Mutating a nanobody against an EndoU domain-containing protein

A glutamate on a strand of the target, an EndoU domain-containing protein from Bacillales, stood out in the binding site: the starting nanobody's CDR2 loop held it with backbone hydrogen bonds. All structures and binding effects described here were predicted by computation, and none was measured.

Target sequence: MEQKILGGERIPGKNGLRGGHSSNVVNDANPNYAVEVLRENPVGTKFVQFYHQFPDVTLAKLKKSTVFPDSWSDEKIIGSIKEISDTPAVGSRTSDGVTTTLHSRTVDGVEIDVIKEGNNITAGYPVGGKPTPGFEPIN

Starting nanobody: DVQLVESGGGLVQPGGSLRLSCAASESLSSIDLVAWYRQGPGEQRELVAVIMLLGKTIYADSVKGRFTISRDNAKNMVYLLMSNLRPEDTAVYYCNRQDGGPWGQGTQVTVSS

Structure prediction before any mutation:
């Protein structure tokens, strides 16, 4: 969970990557990453495209991602996501008997979506005023 | 949809220099990255250098400090300047875009005395 959110996680059997939302990991000072900032947002989040070089020296495909503000530590990122995951869901979907929930809060001006399958956090990332699609609202 | 055509290969002596060209059939400014690859006899194709949309570059360790990748969006060209060439740089060189789509014919580089 934490590695996927922070630096990203290789999709099994593929040259693709999921996640990668920490500007402390996804930046040019990290030799396994090459990053271009496409847009800076007023709240300090950035929309980037990046390559991550895997240990077996294959390049991942180019990934586009929104990263948390540079001022956010990895501990703050993960702590915020865990805290949000304990709030009431604001959306849900069910597929093949598995219920997935959407949890969302603003922390220090940053809107954050957290995805859970059951009690397991599967994703957490900053959003820009448009919630993660594909969920039915919960009143 | 974008075709990339390699050229500029040839026979060169060790320590020599050569510039490869990669011509894009469409506007290069819409391509998030272009990469050079090479494949030696009986070897797997390997990454050599990458240039991203805004000019960020990435090099394989084996060519770092000797090769320079660049892009000229006005000419729709990507270049690979190879300096201080070694016999182990002998390969067919290919340029391709981010997802590794269809490979071109490549351009042969032979480094031999």
């Amino acid at each position: 969970m934490e590695q996927k959110i922070l630096g990203g996680e290789r999709i099994p059997g593929k040259n693709g990557l999921r996640g990668g939302h920490s500007s402390n990991v996804v930046n040019d000072a990290n030799p396994n990453y090459a990053v271009e900032v496409l847009r800076e947002n007023p709240v300090g989040t950035k929309f980037v495209q990046f390559y991550h070089q895997f240990p077996d020296v294959t390049l991942a495909k180019l990934k586009k991602s929104t990263v948390f503000p540079d001022s956010w530590s990895d501990e703050k990122i993960i702590g915020s996501i865990k805290e949000i995951s304990d709030t009431p869901a604001v959306g849900s979907r069910t597929s093949d008997g598995v219920t997935t929930t959407l949890h969302s809060r603003t922390v220090d001006g940053v809107e954050i979506d957290v995805i859970k399958e059951g009690n397991n956090i599967t994703a957490g990332y900053p959003v820009g005023g448009k919630p993660t699609p594909g969920f039915e609202p919960i009143n | 949809d974008v075709q990339l055509v390699e050229s500029g290969g040839g026979l060169v002596q060790p320590g020599g220099s050569l510039r490869l060209s990669c011509a894009a059939s469409e506007s290069l400014s819409s391509i998030d990255l272009v990469a050079w690859y090479r494949q030696g006899p009986g070897e797997q194709r390997e990454l050599v250098a990458v240039i991203m949309l805004l000019g960020k570059t990435i090099y394989a360790d084996s060519v770092k400090g000797r090769f320079t990748i660049s892009r000229d969006n006005a000419k729709n060209m990507v270049y690979l300047l190879m300096s201080n060439l070694r016999p182990e740089d002998t390969a067919v060189y290919y340029c391709n875009r981010q997802d590794g789509g269809p490979w071109g014919q490549g351009t042969q580089v032979t480094v031999s005395s």

Residues were numbered sequentially along each chain, not by an antibody scheme. Besides that glutamate, Glu36, the target offered a largely nonpolar surface of Ala34, Tyr51, Leu59 and Leu62, with charges at Asp28, Lys61 and Lys64. Each round began from the best design so far, the parent sequence, and was compared with it.

Round 1 made I58K in CDR2, where the isoleucine had rested against target Ala34 and Tyr51. Predicted affinity rose, and the mutation was kept. The lysine stayed on Ala34, left Tyr51 and hydrogen-bonded to the backbone of target Pro31, while binder Asp32 slipped off target Leu62. The new polar contact may have outweighed the lost packing.

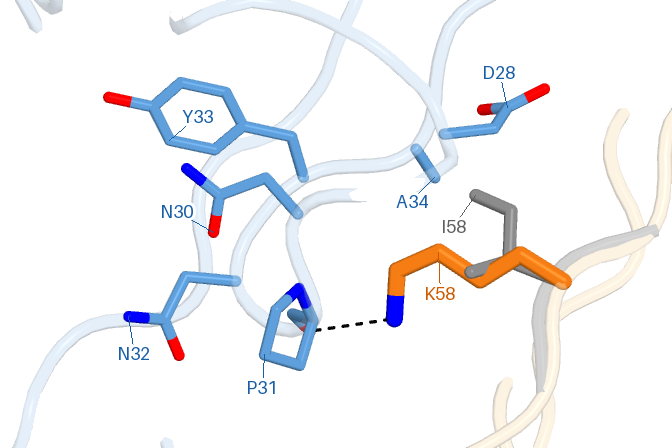
I58K near target Asp28, Pro31 and Ala34, with the old binder laid onto the new pose, the old side chain gray, the new one orange and target residues blue. In every panel, a dashed line is a polar contact in that particular model; the text counts only contacts that most of the models share.

Round 2 tried L53I at a CDR2 leucine that only grazed target Glu36. It was predicted to be deleterious and was dropped. Isoleucine brushed target Glu36 and Gln49, and binder Asp32 regained target Leu62. These contacts did not explain the loss, though branching near the backbone may have suited the loop poorly.

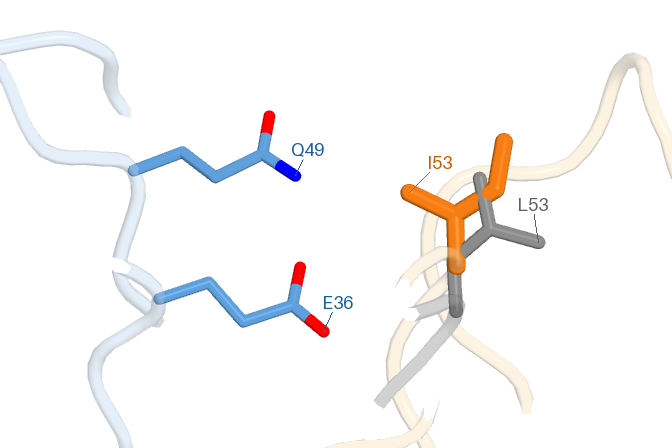
L53I beside target Glu36 and Gln49.

In round 3, D32V replaced a CDR1 aspartate lying lightly against target Leu62. Predicted affinity fell, so the parent sequence stood. Valine packed against target Gln49 and Leu62, while binder Lys58 moved its hydrogen bond from the backbone of target Pro31 to that of Asp28. The acidic charge may have mattered, since Asp32 had paired with target Lys64 in the starting model.

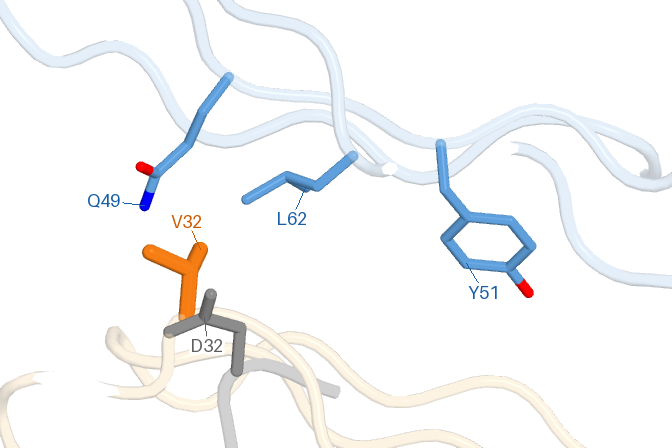
D32V with target Gln49, Tyr51 and Leu62.

Round 4 combined L33W+D99K. Leu33 in CDR1 had skimmed target Tyr51, and Asp99 in CDR3 had lain against target Lys61. The pair was inferior by the score and was discarded. Tryptophan reached target Leu59 and Leu62, whereas the new lysine left Lys61 for a faint contact with target Asn15. Repulsion between the lysines was plausible, but neither mutation was tested alone.

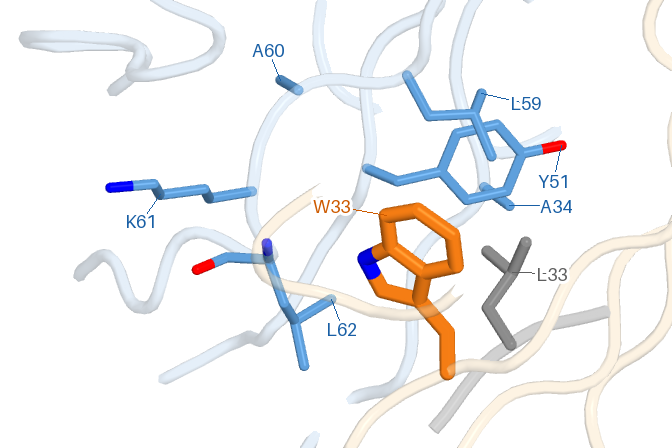
L33W among target Tyr51, Leu59 and Leu62.

Round 5 brought K58R+R97T. Binder Lys58 had contacted target Pro31 and Ala34, while Arg97 in CDR3 had no lasting partner on the target. The combination was predicted to be beneficial and became the parent sequence. Arg58 formed a salt bridge with target Asp28, hydrogen-bonded to the Tyr33 backbone and lay against Ala34 and Tyr51. Thr97 just reached target Leu59 and Ala60. This round alone could not apportion the gain.

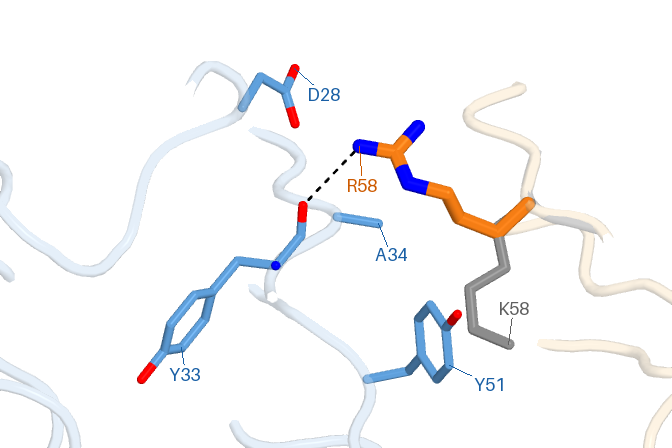
K58R near target Asp28, Tyr33, Ala34 and Tyr51, with the old binder overlaid on the new pose.

Round 6 tested K56Y in CDR2. The lysine had formed a salt bridge with target Asp28 and met Glu36 through packing and a backbone hydrogen bond. Predicted affinity fell sharply, and lysine stayed. Tyrosine preserved the Glu36 contacts and added target Ala34, but offered Asp28 a hydrogen bond in place of the salt bridge. Losing the positive charge beside these acidic residues was the likely cost.

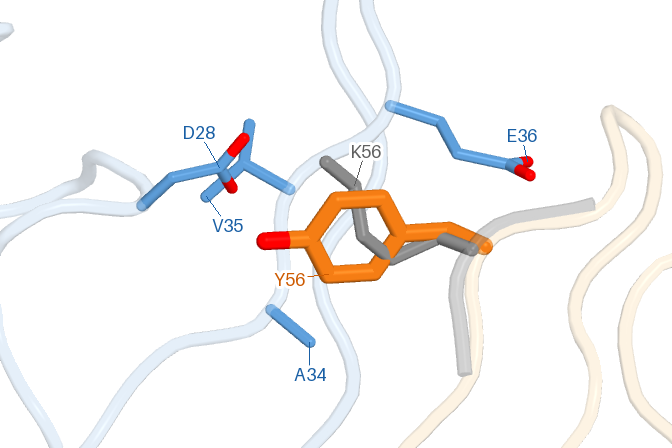
K56Y facing target Asp28, Ala34 and Glu36.

In round 7, L54V shortened a CDR2 leucine that leaned on target Glu36 and bonded to it through the backbone. The variant was inferior by the score and was set aside. Valine kept the same interactions, so the contacts gave no clear cause. A shorter, beta-branched side chain may have fitted the turn less well.

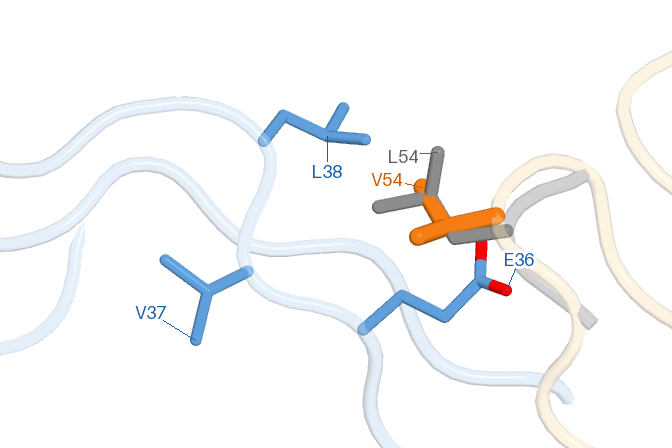
L54V alongside target Glu36, Val37 and Leu38.

Round 8 made R58K, removing the arginine that engaged target Asp28, Tyr33, Ala34 and Tyr51. The mutation was predicted to be neutral, and the parent sequence retained arginine. Lysine bonded to the target Pro31 backbone and touched Tyr51, without the salt bridge. Because this variant differed from the round 1 design only by R97T, that mutation probably supplied the gain in round 5, perhaps by removing a positive charge near target Lys61.

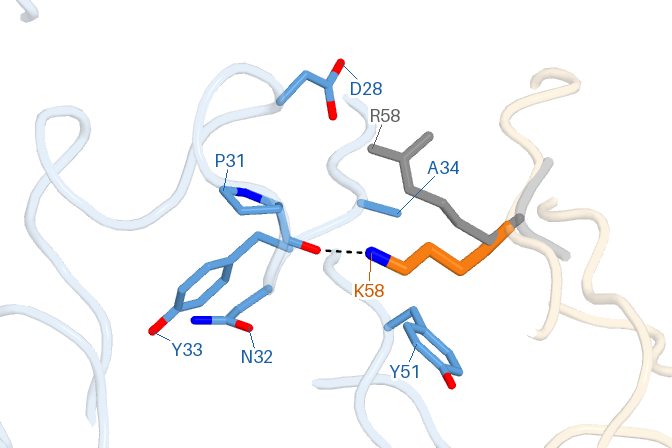
R58K with target Asp28, Pro31, Tyr33 and Tyr51.

Round 9 paired L53M+G55V, at CDR2 positions whose backbones hydrogen-bonded to target Glu36. Predicted affinity fell, and neither was kept. The hydrogen bonds survived, leaving the loss unexplained by contacts. Glycine allows backbone angles that valine resists, so loop strain was possible, but the methionine could also have been responsible.

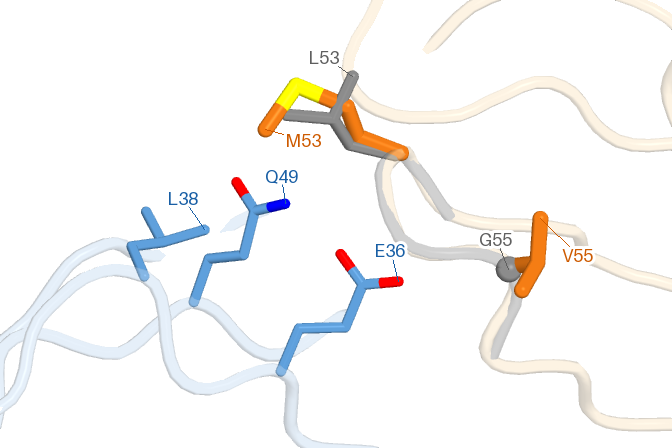
L53M+G55V around target Glu36, Leu38 and Gln49.

Round 10 introduced G100S at a CDR3 glycine in marginal contact with target Leu59. The change was predicted to be deleterious and went no further. Serine found no stable partner. Binder Asp99 gained contacts with target Asn15 and Leu59, but binder Tyr37 and Val50 lost their packing on target Thr58 and Tyr51, respectively, suggesting an unfavorable shift across the interface.

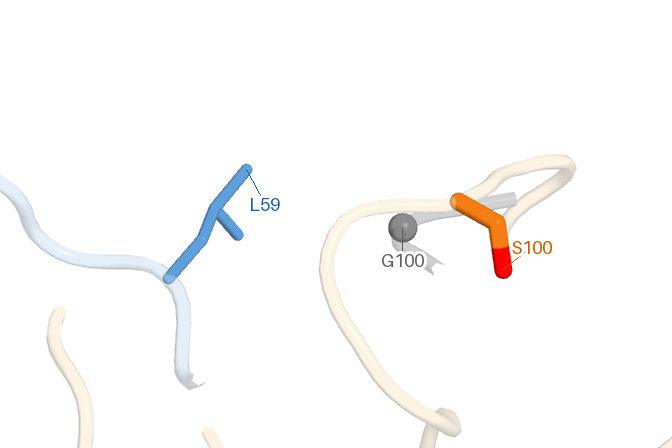
G100S near target Leu59.

Round 11 tried K56W, replacing the binder lysine that lay against target Asp28 and Glu36. The result was far inferior by the score and was rejected. The complex could not be modelled reliably, so no new contacts could be read. As with tyrosine, an uncharged aromatic ring seemed a poor substitute for a cation here.

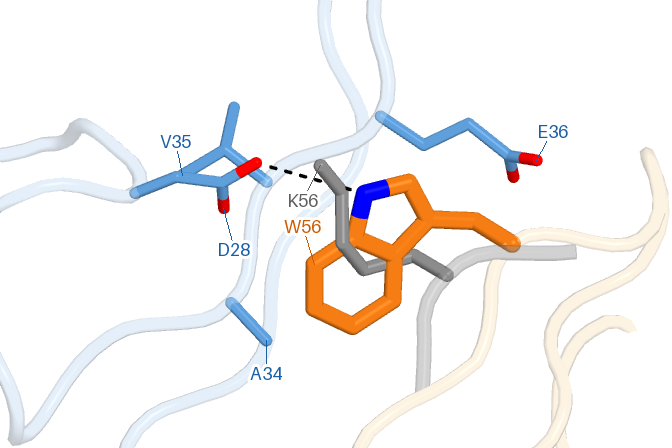
K56W with target Asp28, Ala34 and Glu36.

Round 12 made K56R+R58I. Both outgoing residues had salt bridges to target Asp28; the lysine also met Glu36, and the arginine Tyr33, Ala34 and Tyr51. Predicted affinity rose, and both mutations were carried forward. Arg56 kept the lysine's interactions and added packing on target Ala34, while the restored Ile58 covered Ala34 and Tyr51 without polar contacts. Arg56 may have satisfied Asp28 well enough to free position 58 for a nonpolar role, although the mutations were not separated.

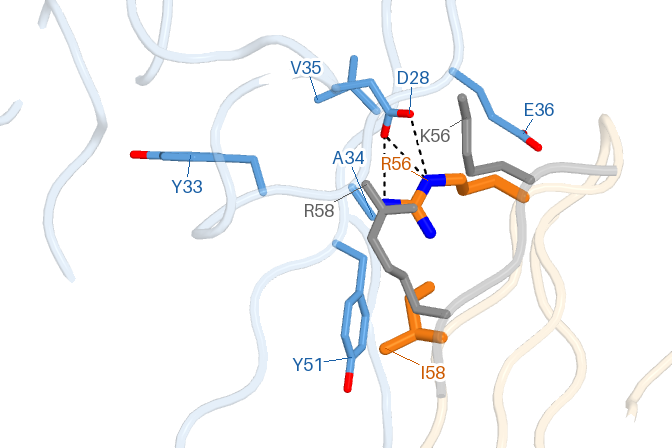
K56R+R58I against target Asp28, Ala34, Glu36 and Tyr51.

In round 13, L54F enlarged the binder leucine, which now lay against target Leu38 as well as Glu36. It was predicted to be strongly deleterious, and leucine remained. Phenylalanine kept the same partners and the backbone hydrogen bond, so the contacts did not account for the drop. Taken with L54V, this suggested a position sensitive to both size and shape.

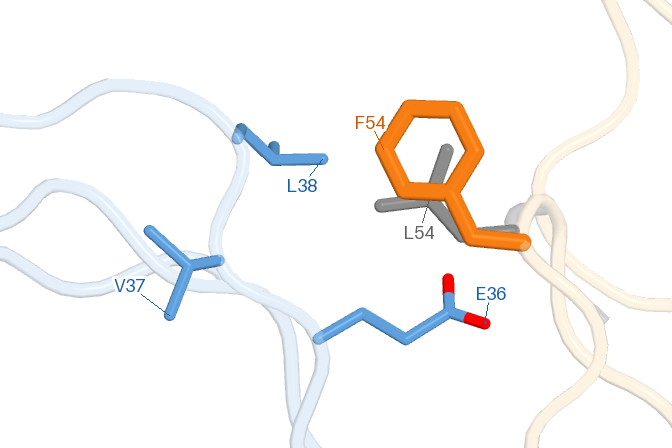
L54F beside target Glu36, Val37 and Leu38.

Round 14 tested M52Y, at a CDR2 methionine nestled among target Ala34, Glu36, Gln49 and Leu62. Predicted affinity fell steeply, leaving the parent sequence unchanged. No trustworthy binding geometry emerged. A flexible methionine could probably adapt to this central space in a way that a rigid ring could not.

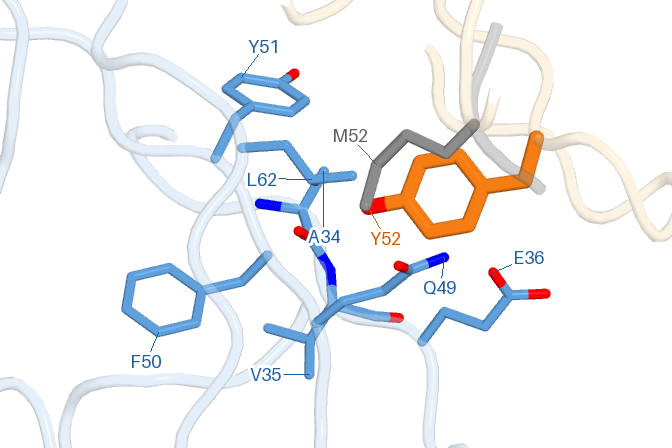
M52Y amid target Ala34, Glu36, Gln49 and Leu62.

Round 15 combined L33D+G100Y. Binder Leu33 had packed against target Ala60 and Leu62, and Gly100 had grazed target Leu59. By the score the variant was inferior, and it was not adopted. Aspartate hydrogen-bonded to target Tyr51 and kept Leu62, while the new tyrosine made no persistent contact. Framework Tyr37 lost its hold on target Leu59 and Ala60. Either a charge on a nonpolar patch or the loss of glycine's flexibility could have been the cause.

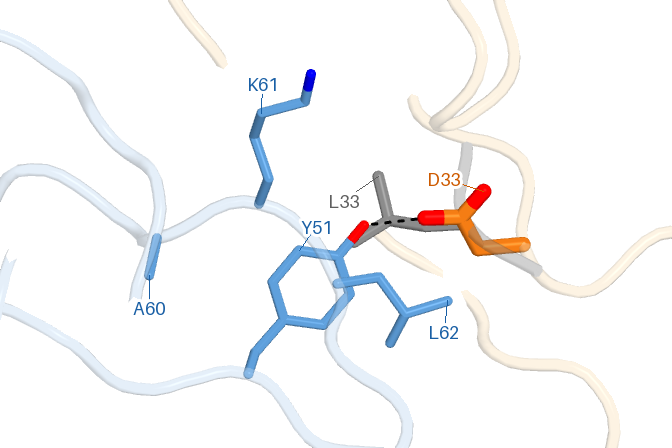
L33D with target Tyr51, Ala60 and Leu62.

Round 16 made Q98E in CDR3, where the glutamine had only brushed target Ala60 and Lys61. The mutation was predicted to be beneficial and was retained. Glutamate settled against target Lys61 and Leu62 and hydrogen-bonded to the Leu62 backbone. With side-chain size nearly unchanged, attraction to Lys61 probably helped, although no salt bridge appeared.

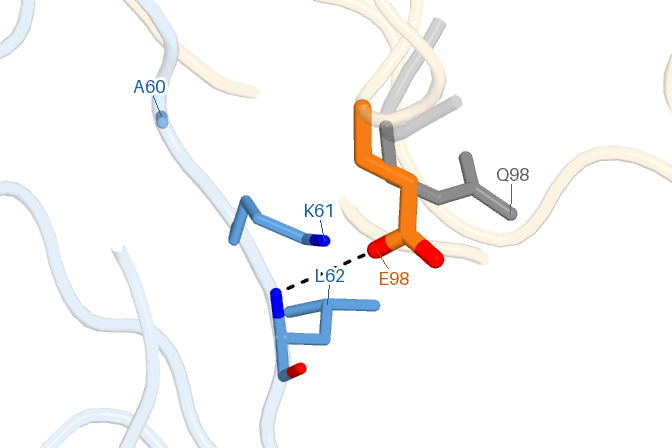
Q98E next to target Ala60, Lys61 and Leu62.

The round 16 design was the best overall, differing from the start by K56R+R97T+Q98E. It was far superior to the starting nanobody by the score, and its interface was predicted with confidence.

Final nanobody: DVQLVESGGGLVQPGGSLRLSCAASESLSSIDLVAWYRQGPGEQRELVAVIMLLGRTIYADSVKGRFTISRDNAKNMVYLLMSNLRPEDTAVYYCNTEDGGPWGQGTQVTVSS

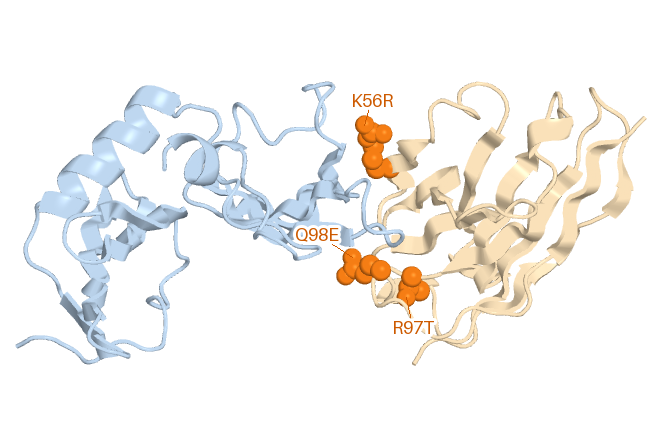
The whole final complex, with the target pale blue, the binder pale orange and the side chains that differ from the start as orange spheres.

The predictions favored a binder whose backbone at positions 53 to 56 cradled target Glu36, with a positive side chain at 56 for target Asp28, a flexible methionine at 52 and a leucine at 54. Position 58 accepted isoleucine, lysine or arginine, apparently depending on its neighbors. Binder Leu33, Val50 and framework Tyr37, Leu47 and Trp103 covered the target's nonpolar surface from Tyr51 to Leu62. Near target Lys61 and Lys64, the favored binder residues were acidic or neutral: Asp32, Thr97 and Glu98.

The predictions weighed most heavily against the aromatic replacements at binder positions 52, 54 and 56. They also disfavored beta-branched residues at 32, 53 and 54, and every variant that replaced Gly55 or Gly100, though most of those carried a second mutation. Extra contacts alone did not reliably raise predicted affinity; matching the target's local charge while preserving the shape of CDR2 was the better guide.